Interviewer: Which surface of the outer membrane lipoprotein Omp10 does this minibinder cover?

Designer: A face of beta strands bearing hydrophobic and small polar side chains, bordered by loops with several charged residues. All the structures and outcomes we discuss are computed predictions, not measurements.

Interviewer: The target sequence is: MKRFRIVAPLALMSLALAACETTGPGSGNAPIIAHTPAGIEGSWVDPNGIASSFNGGIFETRTTDTNEKLAEGNYLYLSPQLVEINMRSIVRGTTSKVNCALVSPTQLNCTSSAGSRFSLTRRNAG

The starting binder, 66 residues long, is: SSDEEEEEEIEELIERLGDRMSQQRQDFAEVLRRRLARAEGPEKRRLRSQLLNFLRAVDAEIAAAA

Co-folded model of the target and the binder:
């Protein structure tokens, strides 16, 4: 008697093309982020013609009128809302350490180690 | 002249503000001073006013935060 008659049950779920929830990876890493960035990253300005940028651990300041670089450095989070910046002036060659607190999604309050205080406003969308 | 009065006020503000300004504000003031030194005619007057207005605005901001 033939024992090898067990041919191909079709159990091939090739039809599982259910296109529901197929591309989850792109959305999964930023589930709660509203319209305004929550961290420090991005562009910031003071009212006096200086722009600052925070991107990938790199800090930079430039003039808003001619885009001339004033300083560059690096930053790190001391807490989710507190950042330490170490920067060197391109203009005068001085160095500065500054702590900035993210007091709202659009406002930083900063204090240098020399005690000077200043505030920055997020440059993008209101 | 008003140009001389403005130059005197600029010098006074830079001296009085000093390290009360952040590094980037001191840097911007220096950039403006260098631009002013190279400029002539109407552009020089514009840059002098720009530098003076910047220093006045920084002074007011520091006073308000005190």
């Amino acid at each position: 008697m033939k024992r090898f008659r067990i041919v191909a049950p079709l159990a091939l779920m090739s039809l599982a093309l259910a296109a529901c929830e197929t591309t989850g990876p792109g959305s999964g890493n930023a589930p709660i982020i509203a319209h305004t960035p929550a961290g420090i990253e991005g562009s910031w300005v003071d009212p006096n013609g200086i722009a600052s940028s925070f991107n990938g651990g790199i800090f930079e300041t430039r003039t808003t009128d001619t885009n001339e670089k004033l300083a560059e450095g690096n930053y790190l989070y001391l807490s989710p809302q507190l950042v330490e910046i170490n920067m060197r002036s391109i203009v005068r060659g001085t160095t500065s350490k500054v702590n900035c607190a993210l007091v709202s999604p659009t406002q930083l309050n900063c204090t240098s180690s020399a005690g000077s205080r200043f505030s920055l406003t997020r440059r993008n969308a209101g | 002249s008003s140009d001389e009065e403005e130059e005197e006020e600029i010098e006074e503000l830079i001296e009085r503000l000093g390290d009360r300004m952040s590094q980037q504000r001191q840097d911007f003031a220096e950039v403006l001073r260098r631009r002013l030194a190279r400029a002539e005619g109407p552009e020089k007057r514009r840059l002098r006013s720009q530098l003076l207005n910047f220093l006045r605005a920084v002074d007011a901001e520091i006073a308000a935060a005190a």

The first candidate combines the binder replacements D27S and R35N. What do the old residues touch, and is the pair a help, a hindrance, or neither?

Designer: Both sit in helix 2. D27 rests against target L70 and V91, hydrogen-bonds to S89 and forms a salt bridge with R92. Binder R35 pairs with target D65 and E68 and hydrogen-bonds to T66. The prediction is a large hindrance, with no reliable placement of the binder. Losing both sets of charge pairs may be why. The start remains the running best.

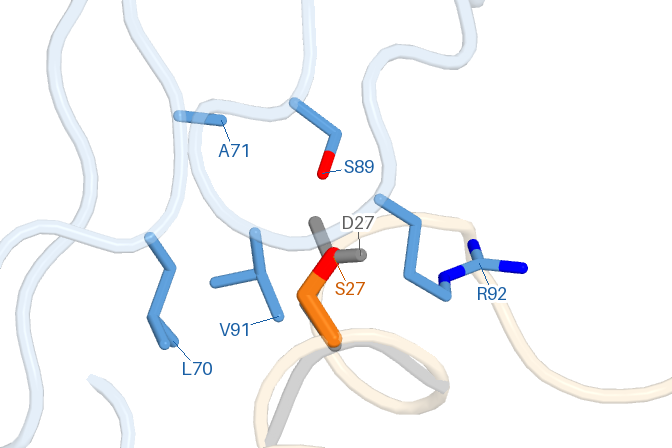
D27S, laid onto the earlier design's pose, with the old side chain gray, the new one orange and target residues including S89, V91 and R92 blue. Only one of the repeated predictions is pictured each time, with dashes for its possible hydrogen bonds; some don't hold up in repeat predictions, and the text doesn't count them.

Interviewer: Tell me what D27N with E61F does to affinity.

Designer: D27 holds target S89 and R92, while binder E61, in helix 3, hydrogen-bonds to target N48. Replacing them lowers predicted affinity sharply and leaves the new contacts uncertain. Asparagine keeps aspartate's size without its charge, which may matter, but E61F could also be responsible.

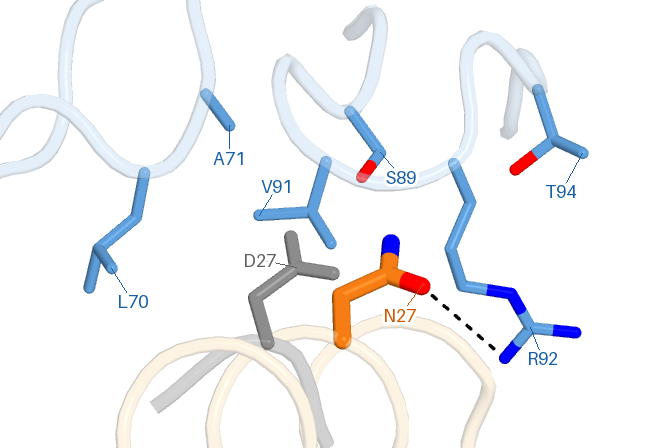
D27N beside target L70, S89, V91 and R92.

Interviewer: Is F28K likely to make the binder stickier?

Designer: F28, in helix 2, lies against target I50 and T63. Yes, the candidate is predicted to be stickier, and it becomes the running best. Lysine keeps both contacts and adds a hydrogen bond to the backbone of target N48, so a long chain with a polar tip seems to suit this spot. Binder R25 and V58 also gain contact with that asparagine, although binder R35 loses its salt bridges and hydrogen bond.

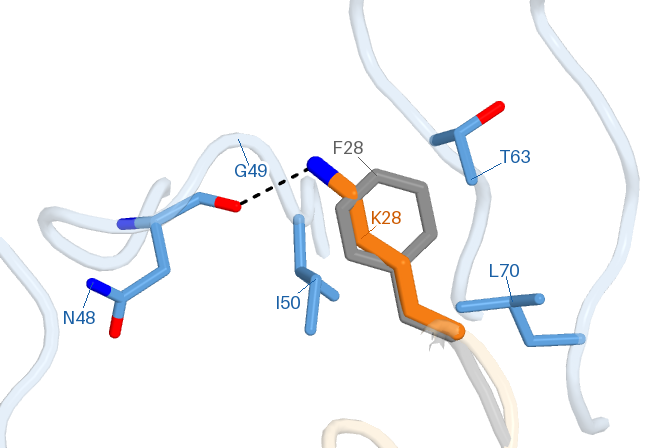
F28K beside target N48, I50 and T63.

Interviewer: What is your verdict on Q24Y with E61H?

Designer: Q24, in helix 2, touches target I50 and F118, and binder E61 now leans on target P47. A large predicted hindrance. No dependable complex emerges, so it is only a guess that tyrosine is too bulky here.

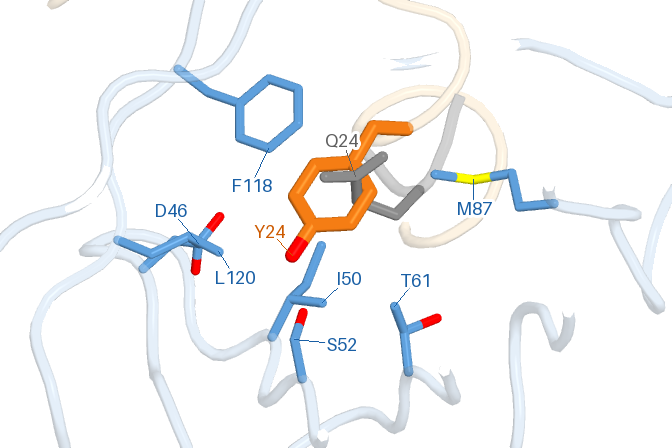
Q24Y among target I50, M87 and F118.

Interviewer: What does D27Q with R34K do to affinity?

Designer: D27 links to target S89 and R92, and binder R34, further along helix 2, hydrogen-bonds to the backbone of target V91. Expected affinity falls steeply, and the binder finds no clear position. Neutral glutamine cannot keep the salt bridge, which is one possible cause.

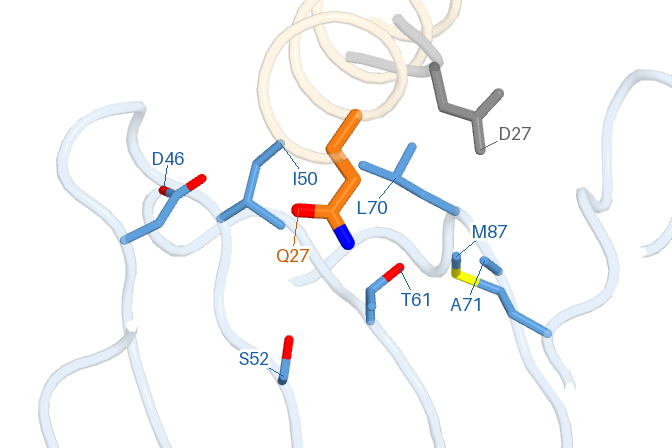
D27Q with target I50, L70, A71 and M87.

Interviewer: Is D27Q likely to make it stickier when paired with A57H?

Designer: This gives up the same aspartate, along with an alanine in helix 3 that only grazes target N48. No, it is predicted to be far less sticky, again without a trustworthy arrangement. Every candidate so far that removes the charge at binder position 27 fares badly, though none removes it in isolation.

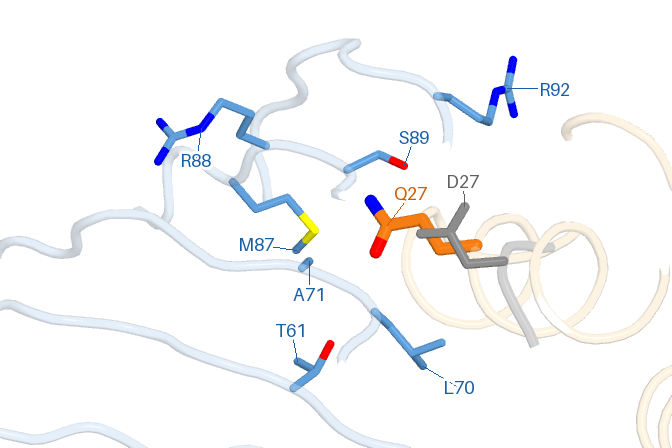
D27Q near target L70, S89 and R92.

Interviewer: Is Q24I with V31E a help, a hindrance, or neither?

Designer: Q24 meets target I50 and F118, while binder V31, in helix 2, meets target E68 and V91. A major hindrance in the prediction, so the running best still carries only F28K. The new contacts are unresolved, but glutamate beside target E68 could be repelled.

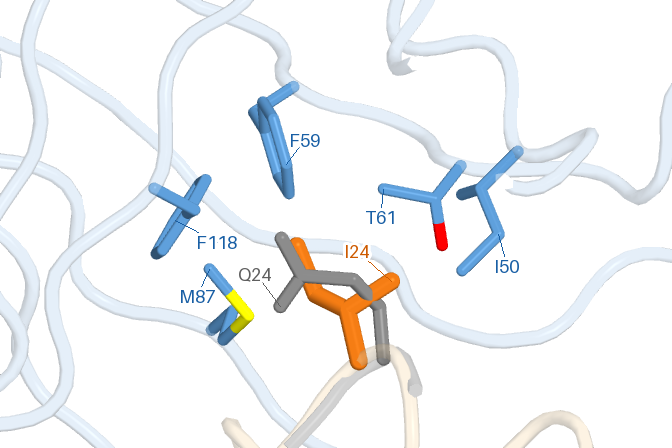
Q24I with target I50, M87 and F118.

Interviewer: Tell me what Q23P with V31Y does to affinity.

Designer: Q23, at the start of helix 2, touches target M87, S89 and S96 and hydrogen-bonds to T94. Binder V31 still sits by target E68 and V91. The pair raises predicted affinity, and both replacements are carried forward. Proline nestles against target M87, S96, V98 and S112, and its backbone hydrogen-bonds to R92. Tyrosine covers target T63, E68 and L70 and hydrogen-bonds to T66. Proline often suits a helix's first turn, and tyrosine reaches further than valine, so either or both may contribute.

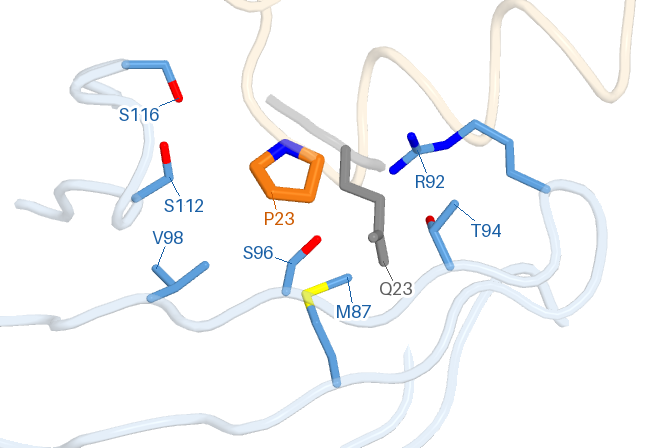
Q23P beside target M87, R92, S96, V98 and S112.

Interviewer: Is Q24I with N53R likely to make this version stickier?

Designer: Q24 contacts target I50 and F118, whereas binder N53, in helix 3, has no lasting partner. No, predicted binding is about unchanged, and neither replacement is kept. Isoleucine adds contact with target D46 and M87, and arginine finds nothing steady. Touching more of the target brings no evident gain here.

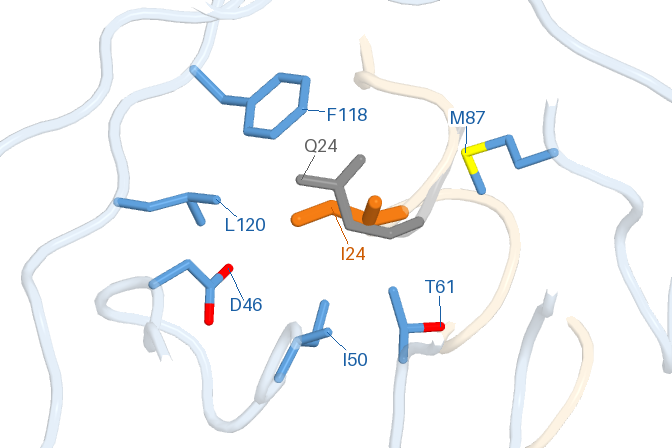
Q24I among target D46, I50, M87 and F118.

Interviewer: Could you give me your verdict on D27E with Q50N?

Designer: D27 engages target S89 and R92, and binder Q50, in helix 3, hydrogen-bonds to target D65. A predicted hindrance. Glutamate keeps the salt bridge but trades the hydrogen bond to target S89 for bonds to the backbone of I90, V91 and R92. The shorter asparagine hardly reaches target D65. Either lost hydrogen bond might outweigh the additions.

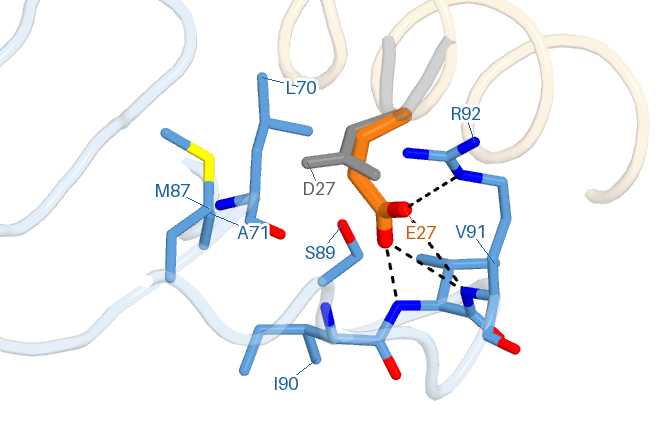
D27E beside target S89, I90, V91 and R92.

Interviewer: What does P23Q with K28Y do to affinity?

Designer: P23 occupies the patch around target M87, while binder K28 touches target I50 and bonds to the N48 backbone. Modelled affinity drops greatly. Glutamine bonds to target R92 and T94 but gives up M87, V98 and S112. Tyrosine lies against target I50, T63 and L70 without the backbone bond. Binder R25 and Q50 also lose their links to target D46 and D65, so the damage may be spread across the interface.

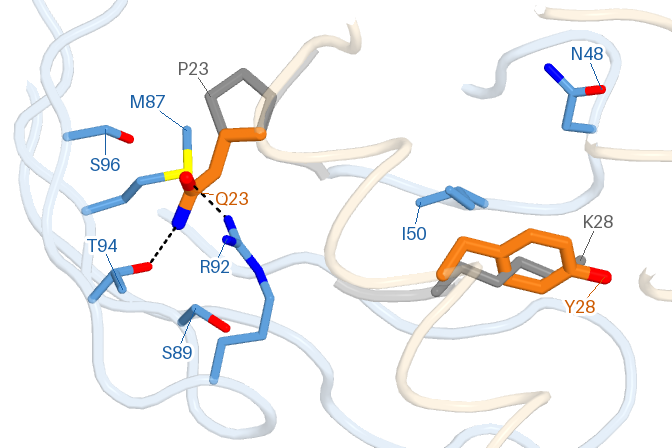
P23Q and K28Y with target N48, I50, M87, R92 and T94.

Interviewer: Is K28H with A57L likely to make the binder stickier?

Designer: K28 has that backbone bond to target N48, a residue that binder A57 merely brushes. No, it is expected to be much less sticky. Histidine keeps contact with target I50 but loses the bond, and leucine remains as marginal as alanine. That points toward lysine's reach being important, without proving it.

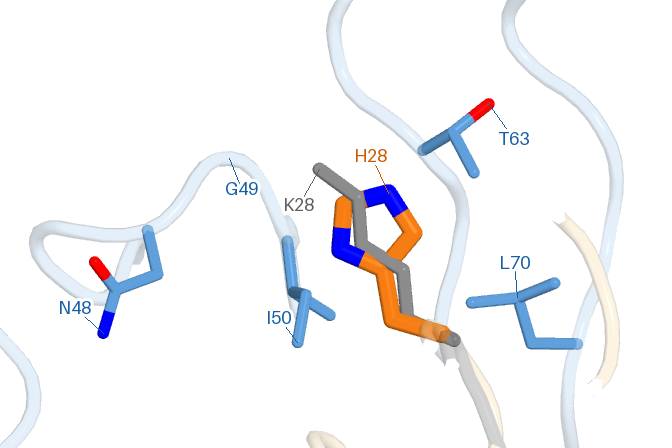
K28H near target N48, I50 and T63.

Interviewer: Is Q24I with R25H a help, a hindrance, or neither?

Designer: Q24 rests on target I50 and F118. Its helix 2 neighbor R25 forms a salt bridge with target D46 and a hydrogen bond with N48. A predicted help, and both join the running best. Isoleucine offers a nonpolar surface to the same hydrophobic partners, histidine hydrogen-bonds to target D46, and binder E61 regains its bond to target N48. Since Q24I makes little difference alongside N53R, histidine or the combination may explain the gain.

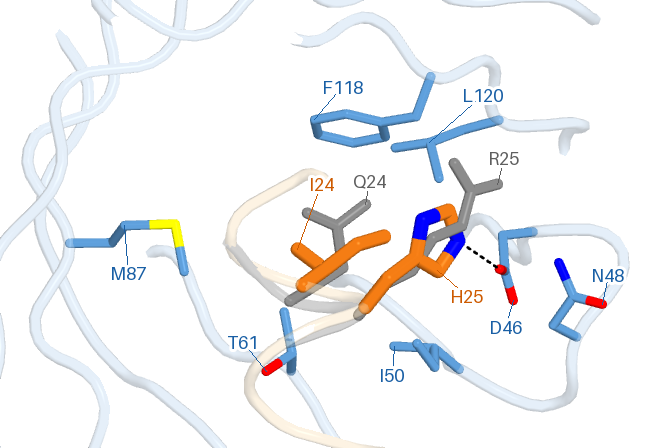
Q24I and R25H with target D46, N48, I50 and F118.

Interviewer: Tell me what Q50I with E61I does to affinity.

Designer: These helix 3 residues hydrogen-bond to target D65 and N48, respectively. Replacing them lowers computed affinity. Binder I50 has no stable contact, and binder I61 only skims target N48. Isoleucine's side chain cannot hydrogen-bond, which probably makes it a poor match for these polar loops.

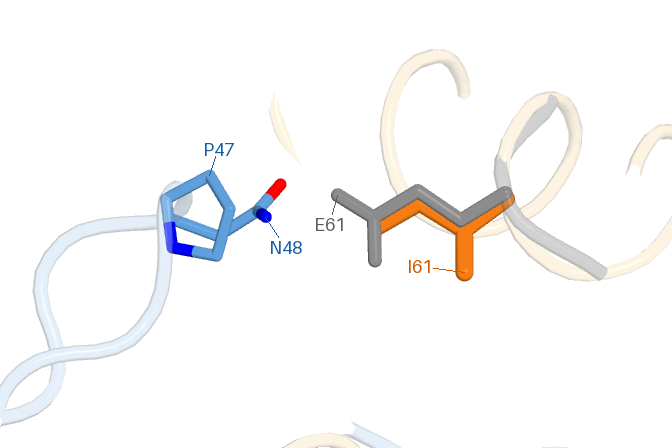
E61I beside target P47 and N48.

Interviewer: Is R20L with E30D likely to make it stickier?

Designer: R20, in a binder loop, scarcely meets target S116, while binder E30, in helix 2, lies against target V91 and R92. No, binding is predicted to stay about level, so the running best stands. Both new residues keep the old contacts, suggesting some tolerance at these positions.

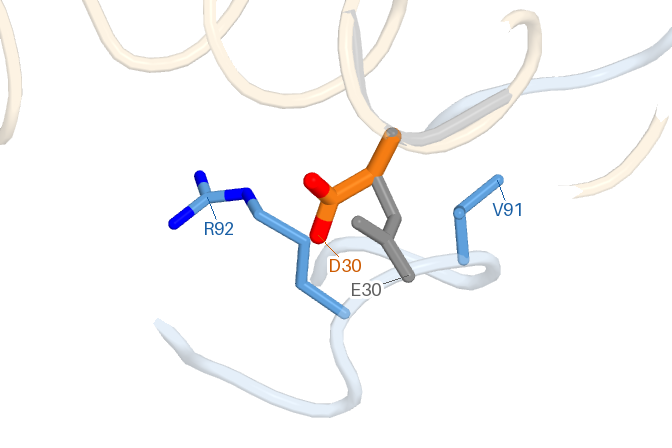
E30D beside target V91 and R92.

Interviewer: What is your verdict on E30K with R34K?

Designer: E30 touches target V91 and R92, and binder R34 both leans on that valine and bonds to its backbone. Neither help nor hindrance, by the prediction, and the pair is not kept. Binder K30 preserves its contacts and K34 the backbone bond. Even reversed charge is tolerated at position 30, so its contact probably depends little on charge.

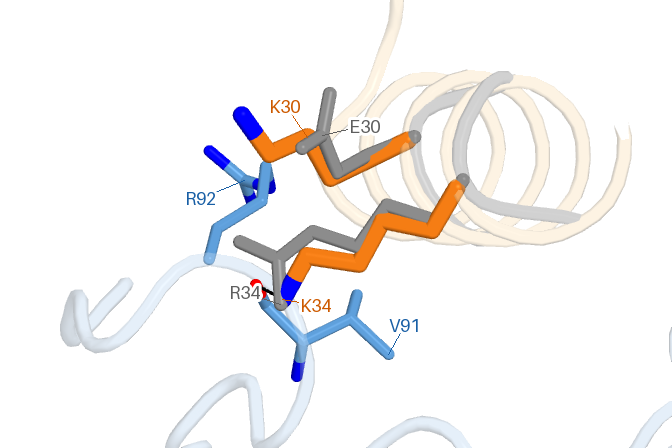
E30K and R34K with target V91 and R92.

Interviewer: What does V58T with E61R do to affinity?

Designer: In helix 3, V58 lightly touches target N48 and binder E61 hydrogen-bonds to it. Predicted affinity falls a long way. Threonine makes no consistent contact and arginine only grazes that asparagine, although binder H25 picks up a bond to it. Losing glutamate's bond may contribute, but the contacts do not explain so large a drop.

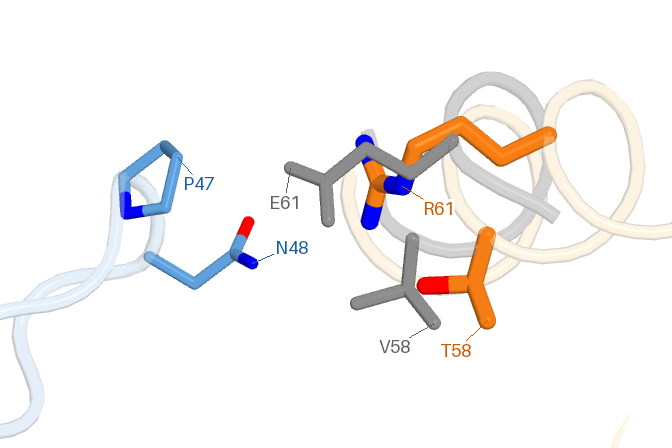
E61R and V58T near target P47 and N48.

Interviewer: Which design comes out best overall?

Designer: The one carrying Q23P, Q24I, R25H, F28K and V31Y. It is predicted to bind far better than the start, with a confidently modelled interface.

Its sequence is: SSDEEEEEEIEELIERLGDRMSPIHQDKAEYLRRRLARAEGPEKRRLRSQLLNFLRAVDAEIAAAA

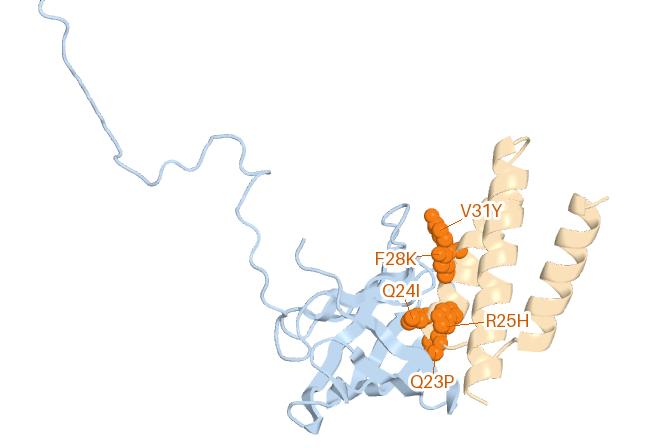
The whole final complex, with the target pale blue, the binder pale orange and side chains that differ from the start as orange spheres.

Interviewer: So what does this target want from a binder?

Designer: The predictions favor an interface carried mainly by helix 2. They favor proline at binder position 23 against target M87, isoleucine at 24 over target I50 and F118, and histidine at 25 bonding to target D46. At 27 they favor aspartate, which engages both target S89 and R92. At 28 they favor lysine, which lies along target I50 and reaches the N48 backbone, and at 31 tyrosine, which covers target L70 and bonds to T66. Only the lysine's benefit is seen in isolation.

On helix 3, they favor polar partners for the target's loops: binder Q50 for target D65, and binder E61 for target N48. Binder positions 20, 30 and 53 look more forgiving. Judging from paired replacements, the things to avoid in the binder are neutralizing or lengthening D27, putting a ring at 28 or an acid at 31, and giving up the hydrogen bonds made by Q50 and E61.